# Fitting an antibody to a charged and greasy surface on RsfS

A surface that mixes charged and greasy side chains poses a chemical problem: a binder must cover the nonpolar groups without stranding nearby charges away from water. The site studied here, on the ribosomal silencing factor RsfS from an unclassified Elusimicrobiota bacterium, had this mixture across its helices and strands. All structures and binding outcomes below came from computation, not measurement.

Target sequence: MRAGPSFFRKAAVAAARGASAKKADGILVFDLTRSQGSVADYVCVMSGNSSVHLRALREAVEEELDRLELSPVHRDGMGSARWSVLDYGGLMVHILRDEDRDFYSLERLWGDARTVSWKAPRKTGRAGKK

Starting antibody Fv: VH: EVQLVESGGGVVQPGGSLRLSCAASGFRFSQFNMHWVRQAPGKGLEWVSVILYRSGKKYYADSVKGRFSISRDDSKNSLYLQMNSLRTEDTALYYCAKMEPLPPSGSHMYSAALTVWGQGTTVTVSS VL: QSVLTQPPSASGTPGQRVTISCSGSSSNSGGDGVNWYQQLPGTAPKLLIYSDTNRPSGVPDRFSGSKSGTSASLAISGLQSEDEADYYCAAPGGGHRIVFGGGTKLTVL

Predicted starting complex, target first:
Amino acid sequence: MRAGPSFFRKAAVAAARGASAKKADGILVFDLTRSQGSVADYVCVMSGNSSVHLRALREAVEEELDRLELSPVHRDGMGSARWSVLDYGGLMVHILRDEDRDFYSLERLWGDARTVSWKAPRKTGRAGKK
Amino acid sequence: EVQLVESGGGVVQPGGSLRLSCAASGFRFSQFNMHWVRQAPGKGLEWVSVILYRSGKKYYADSVKGRFSISRDDSKNSLYLQMNSLRTEDTALYYCAKMEPLPPSGSHMYSAALTVWGQGTTVTVSS
Amino acid sequence: QSVLTQPPSASGTPGQRVTISCSGSSSNSGGDGVNWYQQLPGTAPKLLIYSDTNRPSGVPDRFSGSKSGTSASLAISGLQSEDEADYYCAAPGGGHRIVFGGGTKLTVL
């Protein structure tokens, strides 16, 4: 039973919103559905400021995707305090420390890909001032 | 084509200073981490320093910390290494190198790959 | 604070398979990736293997990498005279550094 790219787009948005609720830094969702040779349809990259923060991000992503009945095909870096990868086949999620993200420059791999808007629409630009 | 060309090497006395330059071409220099690596005559490679393109953070090998200063000028596509309080053990061929991410296969972890190297500039520290 | 240890030399005859070890990488599996560099005489190093096992475009498939625990290995099958070079392993160290192994001089007999 294989989900299509539209399902994994929804999964990527759900992961991003769950991570945002846990204050992930720099959440980006790359759309690879138009990229030749890509294994995943979407890649989500995010970072945090401590090992505890990274664990909270990972748990939030896993919880959101569990609600969509998605379990990881593969996990990597789960014992690392610095970097976790959650592979869902059509979606890959990278969760790293802010400084490791800076050092490894992962998002450069997908610099030519389109990004997915994952935030809900807002009525005013600088909401929260009033 | 991607190129890195080092310059500024020479002969200096212990305690002296030199400033090395690395001119980059063929890629968007401002979007890549840049490294210095050295190789003493007849010896192996020793990592010296990195400057990160996003934050501007700088890291140094213990052997040079406090004496060397890495910098970059993105408007000139240039990387620099200011070397102060030079010692005879700093005698080496100095390379600049470009770090870039490479797509993994079989492992989902990335590495600090130095994909492009210059030909090096020689620094000799002797009396 | 890893130290990467390589044998100082290795040798083989044309057509043989040779392995070069690199021990002391700081990661458990799924951690830091080990890279391998080839340095031909009088030239700058060239990336040969990245992230333990991956070949960049243009590197022949007779070069392969592997890793088990804290030990990594470079294998060269079908040894050729032009493979005579110095070989270095490298891995990220603590504090966003790169640590190089001491290097292995490969002689083709």
């Amino acid at each position: 039973m294989r989900a299509g790219p539209s399902f994994f787009r929804k999964a990527a948005v759900a992961a991003a919103r769950g991570a945002s609720a846990k204050k992930a830094d720099g959440i980006l969702v790359f759309d690879l559905t138009r990229s030749q040779g890509s294994v995943a349809d979407y890649v989500c990259v995010m970072s945090g400021n401590s090992s505890v923060h990274l664990r909270a991000l990972r748990e939030a992503v896993e919880e959101e995707l569990d609600r969509l009945e998605l379990s990881p095909v593969h996990r990597d870096g789960m014992g690392s305090a610095r970097w976790s990868v959650l592979d869902y086949g059509g979606l890959m999620v990278h969760i790293l420390r802010d400084e490791d993200r800076d050092f490894y420059s992962l998002e450069r791999l997908w610099g030519d890909a389109r990004t997915v808007s994952w935030k809900a629409p807002r009525k005013t630009g600088r909401a929260g001032k009033k | 084509e991607v190129q890195l060309v080092e310059s500024g090497g020479g002969v200096v006395q212990p305690g002296g200073s030199l400033r090395l330059s690395c001119a980059a071409s063929g890629f968007r220099f401002s979007q890549f981490n840049m490294h210095w690596v050295r190789q003493a005559p007849g010896k192996g490679l020793e990592w010296v320093s990195v400057i990160l393109y996003r934050s501007g953070k700088k890291y140094y090998a213990d052997s040079v910390k406090g004496r060397f200063s890495i910098s970059r000028d993105d408007s000139k596509n240039s990387l620099y290494l200011q070397m102060n309080s030079l010692r005879t053990e700093d005698t080496a061929l100095y390379y600049c190198a470009k770090m870039e991410p490479l797509p993994p296969s079989g492992s989902h972890m990335y590495s600090a790959a130095l994909t492009v190297w210059g030909q090096g500039t020689t620094v000799t520290v002797s009396s | 604070q890893s130290v990467l240890t390589q044998p100082p030399s290795a040798s083989g005859t044309p057509g043989q398979r040779v392995t070069i070890s690199c021990s002391g990488s700081s990661s458990n599996s799924g951690g830091d990736g080990v890279n391998w560099y080839q340095q031909l005489p009088g030239t700058a190093p060239k990336l040969l293997i990245y992230s333990d096992t991956n070949r960049p475009s243009g590197v022949p498939d007779r070069f392969s990498g592997s890793k088990s625990g804290t030990s990594a290995s470079l294998a060269i099958s079908g040894l050729q005279s032009e493979d005579e070079a110095d070989y270095y392993c490298a891995a990220p160290g603590g504090g966003h550094r790169i640590v190089f192994g001491g290097g292995t001089k490969l002689t083709v007999l």

Residues are numbered sequentially along each chain, and CDR denotes an antibody binding loop. Each trial was compared with the baseline, the best design up to that point.

## Trial 1: heavy-chain Y53->W, S55->Y and M99->I

These swaps in CDR-H2 and CDR-H3 greatly weakened predicted binding, and the starting design remained the baseline. Heavy-chain Y53 had rested against target S105, S55 had hydrogen-bonded to target D102, and M99 had touched target F103 and Y104. The variant could not be placed reliably. Two larger side chains and a newly branched one may have crowded the interface.

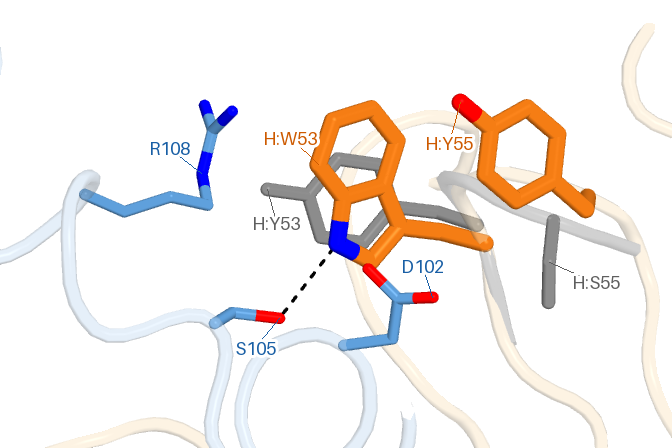
Heavy-chain Y53->W and S55->Y with target D102, S105 and R108; close-ups show old side chains in gray, new ones in orange and target residues in blue. Only one of the repeated predictions is pictured each time, with dashes for its possible hydrogen bonds; the text counts only contacts that most of the models share.

## Trial 2: heavy-chain R54->G and A112->P

The computed change in binding was a large decrease, so neither swap was kept. Heavy-chain R54, in CDR-H2, had formed a salt bridge with target E107, though near the like-charged R101. Heavy-chain A112, in CDR-H3, had contacted target F103. No dependable complex emerged. Glycine cannot form that bridge and proline restricts the backbone, so either could have contributed.

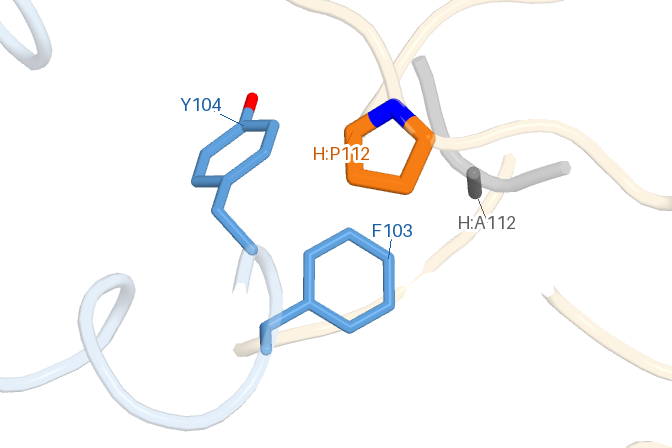
Heavy-chain A112->P with target F103 and Y104.

## Trial 3: heavy-chain P103->D and S107->N

This CDR-H3 pair appeared to leave predicted affinity lower and was dropped. Heavy-chain P103 and S107 had only grazed target L109 and D76, respectively, and the variant's placement was uncertain. Such light contacts explained little, although removing proline may have loosened the loop.

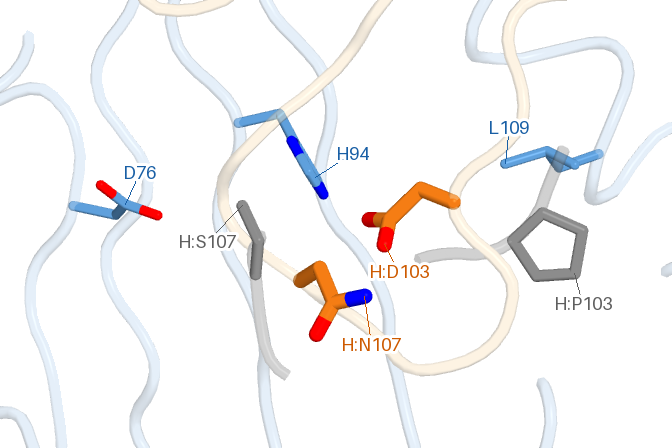
Heavy-chain S107->N and P103->D, with the variant overlaid on the earlier pose, beside target D76, H94 and L109.

## Trial 4: light-chain G94->S and H96->F

Checked computationally, this CDR-L3 pair looked like an upgrade and became the baseline. Light-chain position 94 made no lasting target contact before or after. Light-chain F96 kept histidine's contacts with target E99 and F103 and added D100. A less polar ring may have suited target F103, though neither swap was tested alone. Meanwhile, heavy-chain M99 lost contact with target Y104, and A112 with target F103.

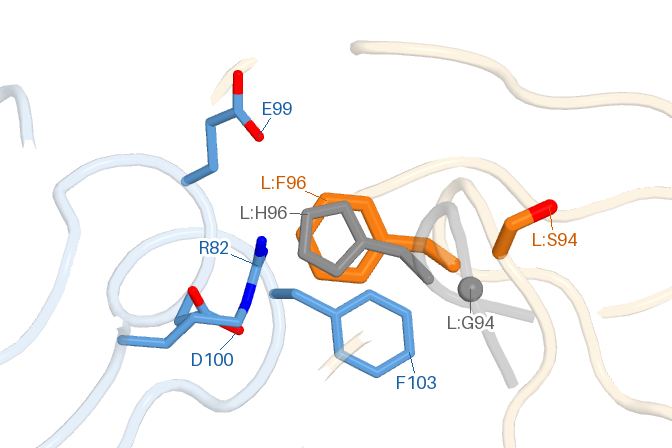
Light-chain H96->F and G94->S with target R82, E99, D100 and F103.

## Trial 5: heavy-chain A112->V

This swap strengthened predicted binding and was carried forward. In the baseline, heavy-chain A112 had contacted only target Y104, whereas valine reached both F103 and Y104. Its two extra methyl groups probably filled space beside the aromatic rings. Heavy-chain M109 also gained contact with target D76.

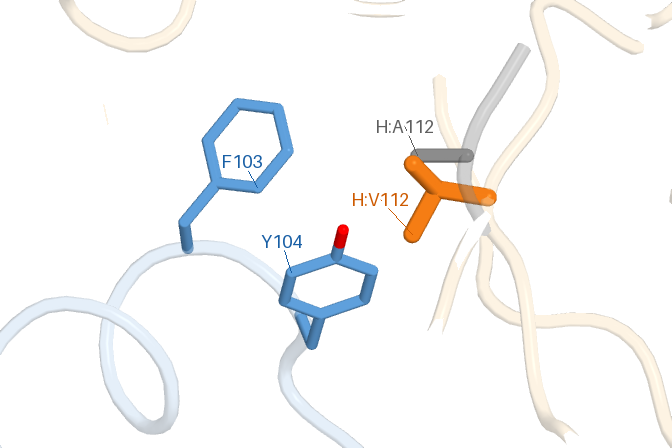
Heavy-chain A112->V with target F103 and Y104.

## Trial 6: heavy-chain N33->D and light-chain F96->Y

The modelled effect on binding was a steep decrease, and the baseline stood. Heavy-chain N33, in CDR-H1, had hydrogen-bonded to the backbone of target F103, while light-chain F96 had lain against target E99, D100 and F103. No trustworthy pose was found. Aspartate lacks asparagine's hydrogen-bond donor, and tyrosine adds a hydroxyl that needs room and a partner; either might have been costly.

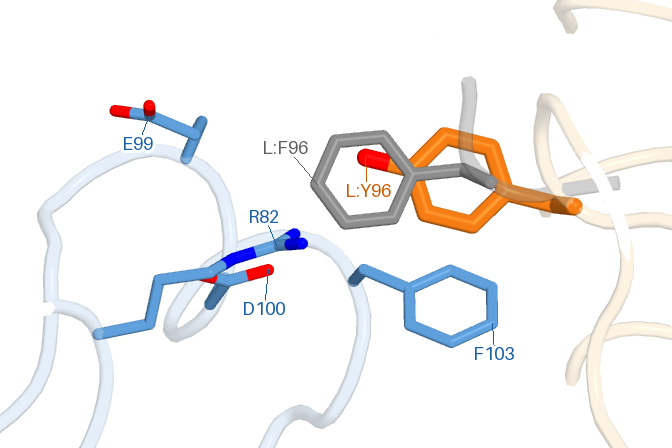
Light-chain F96->Y with target R82, E99, D100 and F103.

## Trial 7: light-chain D32->V and F96->D

These swaps seemed to lower predicted affinity and were discarded. Light-chain D32, in CDR-L1, had pressed against target Y104, which valine only brushed. Light-chain D96 still touched target F103 but brought a negative charge close to target D100. Repulsion and poorer packing plausibly outweighed gains elsewhere, including a hydrogen bond from heavy-chain N33 to the backbone of target D102.

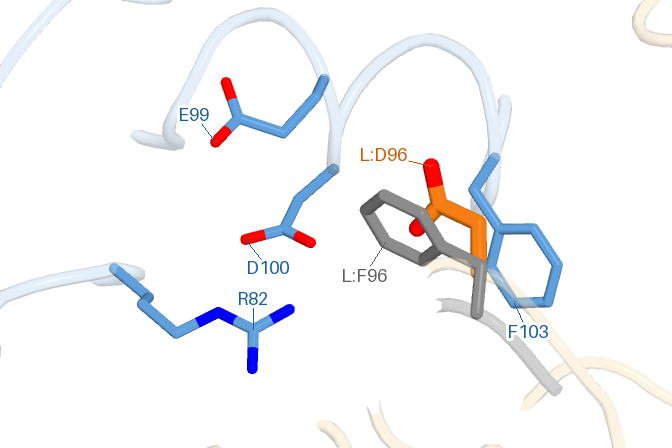
Light-chain F96->D with target R82, E99, D100 and F103.

## Trial 8: heavy-chain P101->V and light-chain F96->R

In the model, this pair looked like an improvement in binding and became the baseline. Heavy-chain P101, in CDR-H3, had sat against target R108 and L109; valine only skimmed these, along with Y104 and L106. Light-chain R96 kept contact with target F103, formed a salt bridge with D100 and hydrogen-bonded to the E99 backbone, although it approached the target's positive R82. The charge pairing may have helped, but valine's share could not be separated.

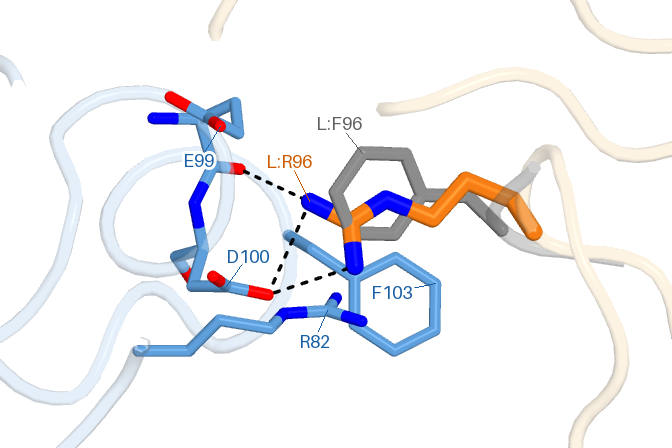
Light-chain F96->R with target R82, E99, D100 and F103.

## Trial 9: heavy-chain L52->N and light-chain R96->F

The pair sharply weakened predicted binding and was rejected. Heavy-chain L52, in CDR-H2, had covered target D102 and F103; asparagine hydrogen-bonded to D102 but left the ring. Light-chain F96 gave up arginine's salt bridge and hydrogen bond while contacting target E99, D100, F103 and Y104. Since phenylalanine had served there before, losing leucine's nonpolar contact was the likelier cause.

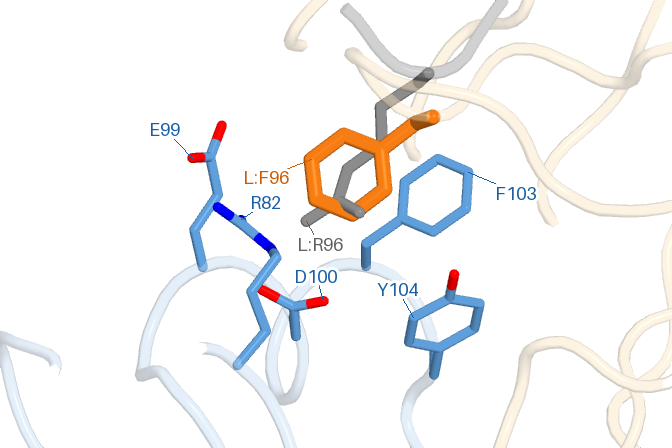
Light-chain R96->F with target R82, E99, D100, F103 and Y104.

## Trial 10: heavy-chain Y110->P

The predicted change in binding was a decrease, so tyrosine stayed in CDR-H3. Proline retained its contacts with target H94, L106 and L109 and added W83, so the local contacts did not explain the result. Heavy-chain H108 lost its packing against target D87, perhaps because proline reshaped the loop.

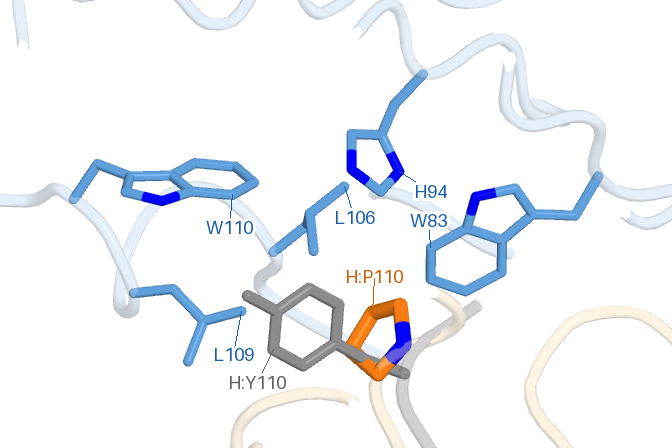
Heavy-chain Y110->P with target W83, H94, L106, L109 and W110.

## Trial 11: heavy-chain F32->Y, L52->N and M109->F

These swaps appeared to leave modelled affinity much lower, and none was adopted. In CDR-H1, heavy-chain Y32 only grazed target R108, against which phenylalanine had packed. Heavy-chain N52 again traded target F103 for hydrogen bonding to D102. In CDR-H3, heavy-chain F109 kept methionine's contacts with target D76, G77 and V85 and added a backbone hydrogen bond to D76, but lost W83. Nonpolar contact thus thinned in several places.

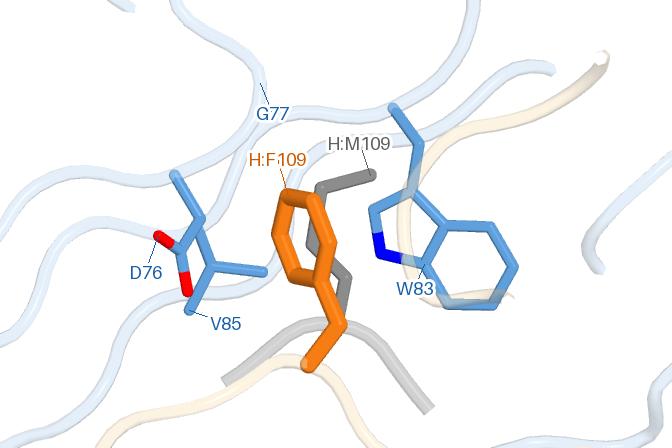
Heavy-chain M109->F with target D76, G77, W83 and V85.

## Trial 12: heavy-chain R54->I, S55->L and S107->T

Computationally, this set looked like a major downgrade in binding and was set aside. Heavy-chain I54 touched target D102 but forfeited the salt bridge to E107, and L55 lost serine's hydrogen bonds to D102. Heavy-chain T107, like serine, scarcely reached target D76. Replacing polar partners with hydrocarbon probably suited these acidic residues poorly, despite a new salt bridge from heavy-chain K57 to target D102.

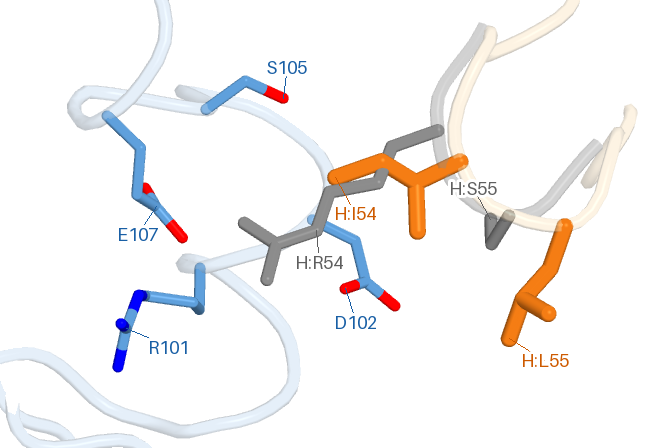
Heavy-chain R54->I and S55->L with target R101, D102, S105 and E107.

## Trial 13: heavy-chain L52->N and M109->F

These swaps weakened predicted binding severely, leaving the baseline unchanged. Heavy-chain N52 hydrogen-bonded to the backbone of target D102 and again missed F103. Heavy-chain F109 retained only a faint touch on target D76, where methionine had also reached G77, W83 and V85. Omitting heavy-chain F32->Y had not rescued trial 11, and L52->N was now common to three large losses.

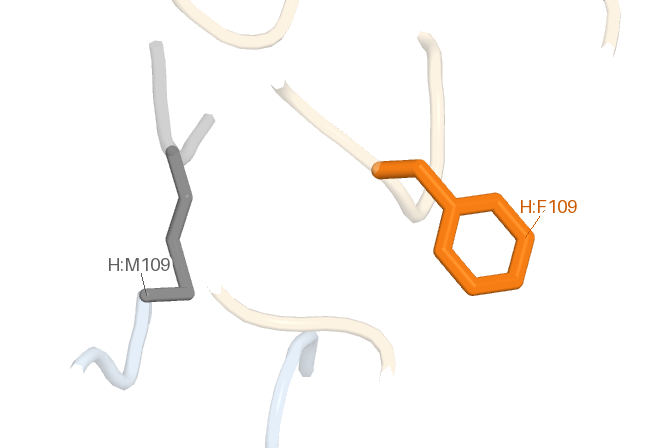
Heavy-chain M109->F, with the old binder overlaid on the new pose and no target residue near enough to draw.

## Trial 14: heavy-chain L52->I and S55->N

The computed change in binding was a large drop, and both swaps were discarded. Heavy-chain I52 kept contact with target D102 but lost F103, suggesting that leucine's shape mattered as well as its hydrophobicity. Heavy-chain N55 still hydrogen-bonded to target D102, but the additional bond from the binder's backbone disappeared.

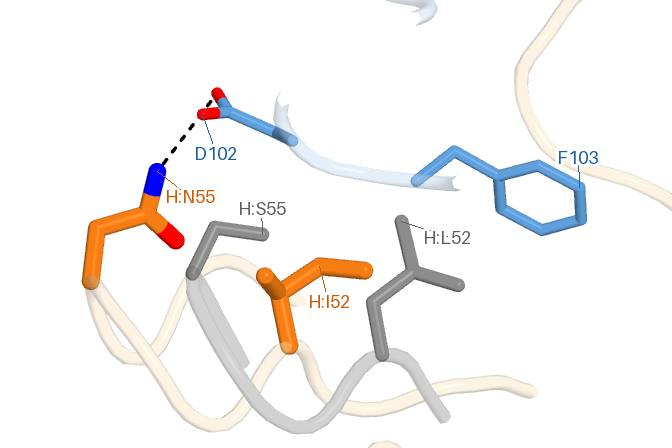
Heavy-chain L52->I and S55->N with target D102 and F103.

## Trial 15: heavy-chain S55->D

This swap seemed to leave predicted affinity far lower, so serine was retained. It had hydrogen-bonded to target D102 through both side chain and backbone, whereas the aspartate variant had no credible pose. Replacing a small hydrogen-bond donor with a carboxylate probably set two negative charges against each other.

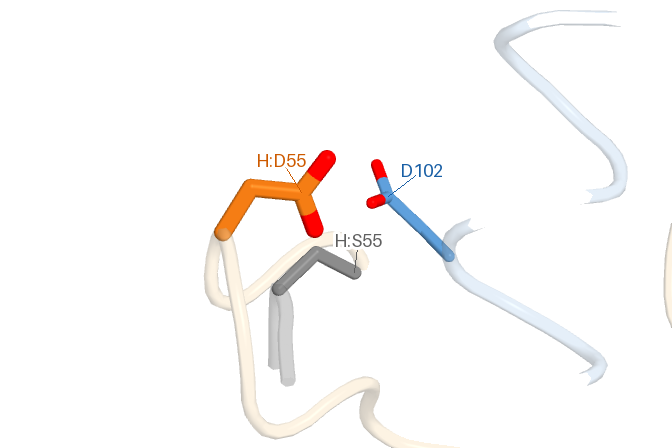
Heavy-chain S55->D with target D102.

## Trial 16: heavy-chain F32->Y and M109->F, light-chain R96->F

Checked by computation, this set looked like a binding upgrade and became the baseline. Heavy-chain Y32 preserved packing against target R108 and added a hydrogen bond. Heavy-chain F109 matched methionine's contacts with target D76, G77, W83 and V85. Light-chain F96 surrendered its polar bonds but escaped the nearby charge of target R82, lying against E99, D100 and F103.

No swap could take sole credit. All three had appeared in losing variants alongside heavy-chain L52->N, which further implicated that change.

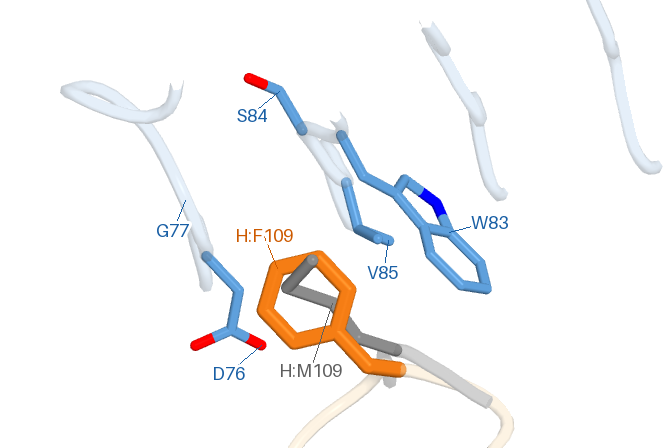
Heavy-chain M109->F with target D76, G77, W83, S84 and V85.

## Trial 17: heavy-chain R54->K and light-chain F96->K

The two lysines weakened predicted binding and were not kept. Heavy-chain K54, like arginine, bridged to target E107 while lying near R101. Light-chain K96 still touched target E99 and F103 and gained a salt bridge to D100. The contacts offered no clear explanation, but an extra salt bridge did not guarantee a gain.

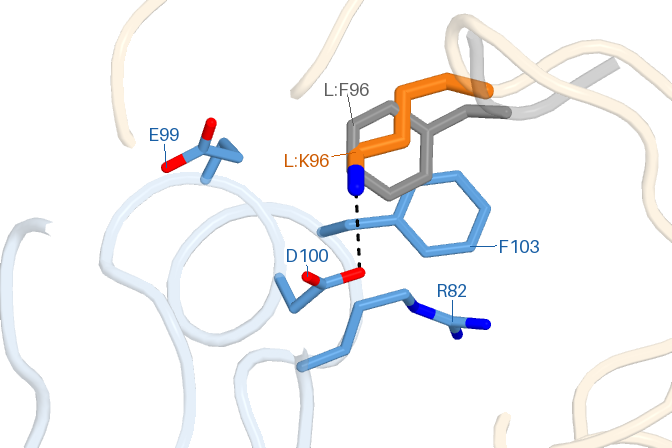
Light-chain F96->K with target R82, E99, D100 and F103.

## The resulting design

The best design came from trial 16, with a confidently modelled interface and far better predicted binding than the start. It carried heavy-chain F32->Y, P101->V, M109->F and A112->V, plus light-chain G94->S and H96->F.

Final sequence: VH: EVQLVESGGGVVQPGGSLRLSCAASGFRFSQYNMHWVRQAPGKGLEWVSVILYRSGKKYYADSVKGRFSISRDDSKNSLYLQMNSLRTEDTALYYCAKMEVLPPSGSHFYSVALTVWGQGTTVTVSS VL: QSVLTQPPSASGTPGQRVTISCSGSSSNSGGDGVNWYQQLPGTAPKLLIYSDTNRPSGVPDRFSGSKSGTSASLAISGLQSEDEADYYCAAPGSGFRIVFGGGTKLTVL

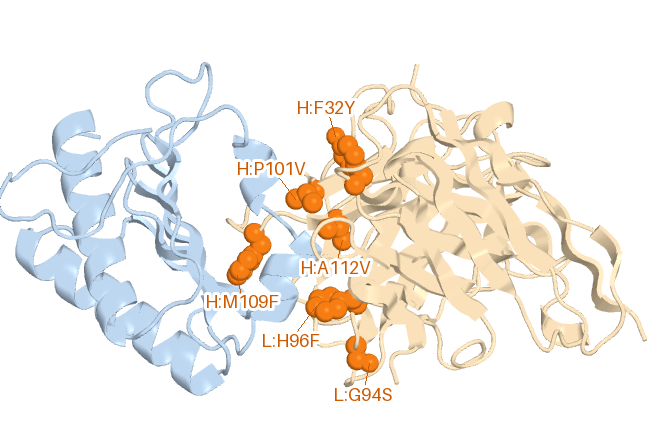
The whole final complex, with the target pale blue, the binder pale orange and side chains differing from the start as orange spheres.

## What this target wants from a binder

The predictions favored close-fitting nonpolar side chains around target F103, supplied by heavy-chain L52, M99 and V112 and light-chain F96. Valine at heavy-chain 112 was the only gain isolated to one swap. Light-chain 96 also accommodated arginine, although that position was never varied alone.

Around this core, the predictions favored polar partners: small, neutral heavy-chain S55 for target D102, R54 for target E107, N33 for the backbone of target F103, and Y32 for target R108. CDR-H3 covered the neighboring surface, with heavy-chain H108 hydrogen-bonding to target D76 and D87, F109 against target W83 and V85, and Y110 against target L106, L109 and W110.

The models argued against aspartate at heavy-chain 55 and proline at heavy-chain 110. Combined swaps also cautioned against enlarging heavy-chain S55, replacing L52 or R54, or placing an acid at light-chain 96 beside target D100. Added polar bonds were not predicted to compensate when heavy-chain 52 lost its hold on target F103.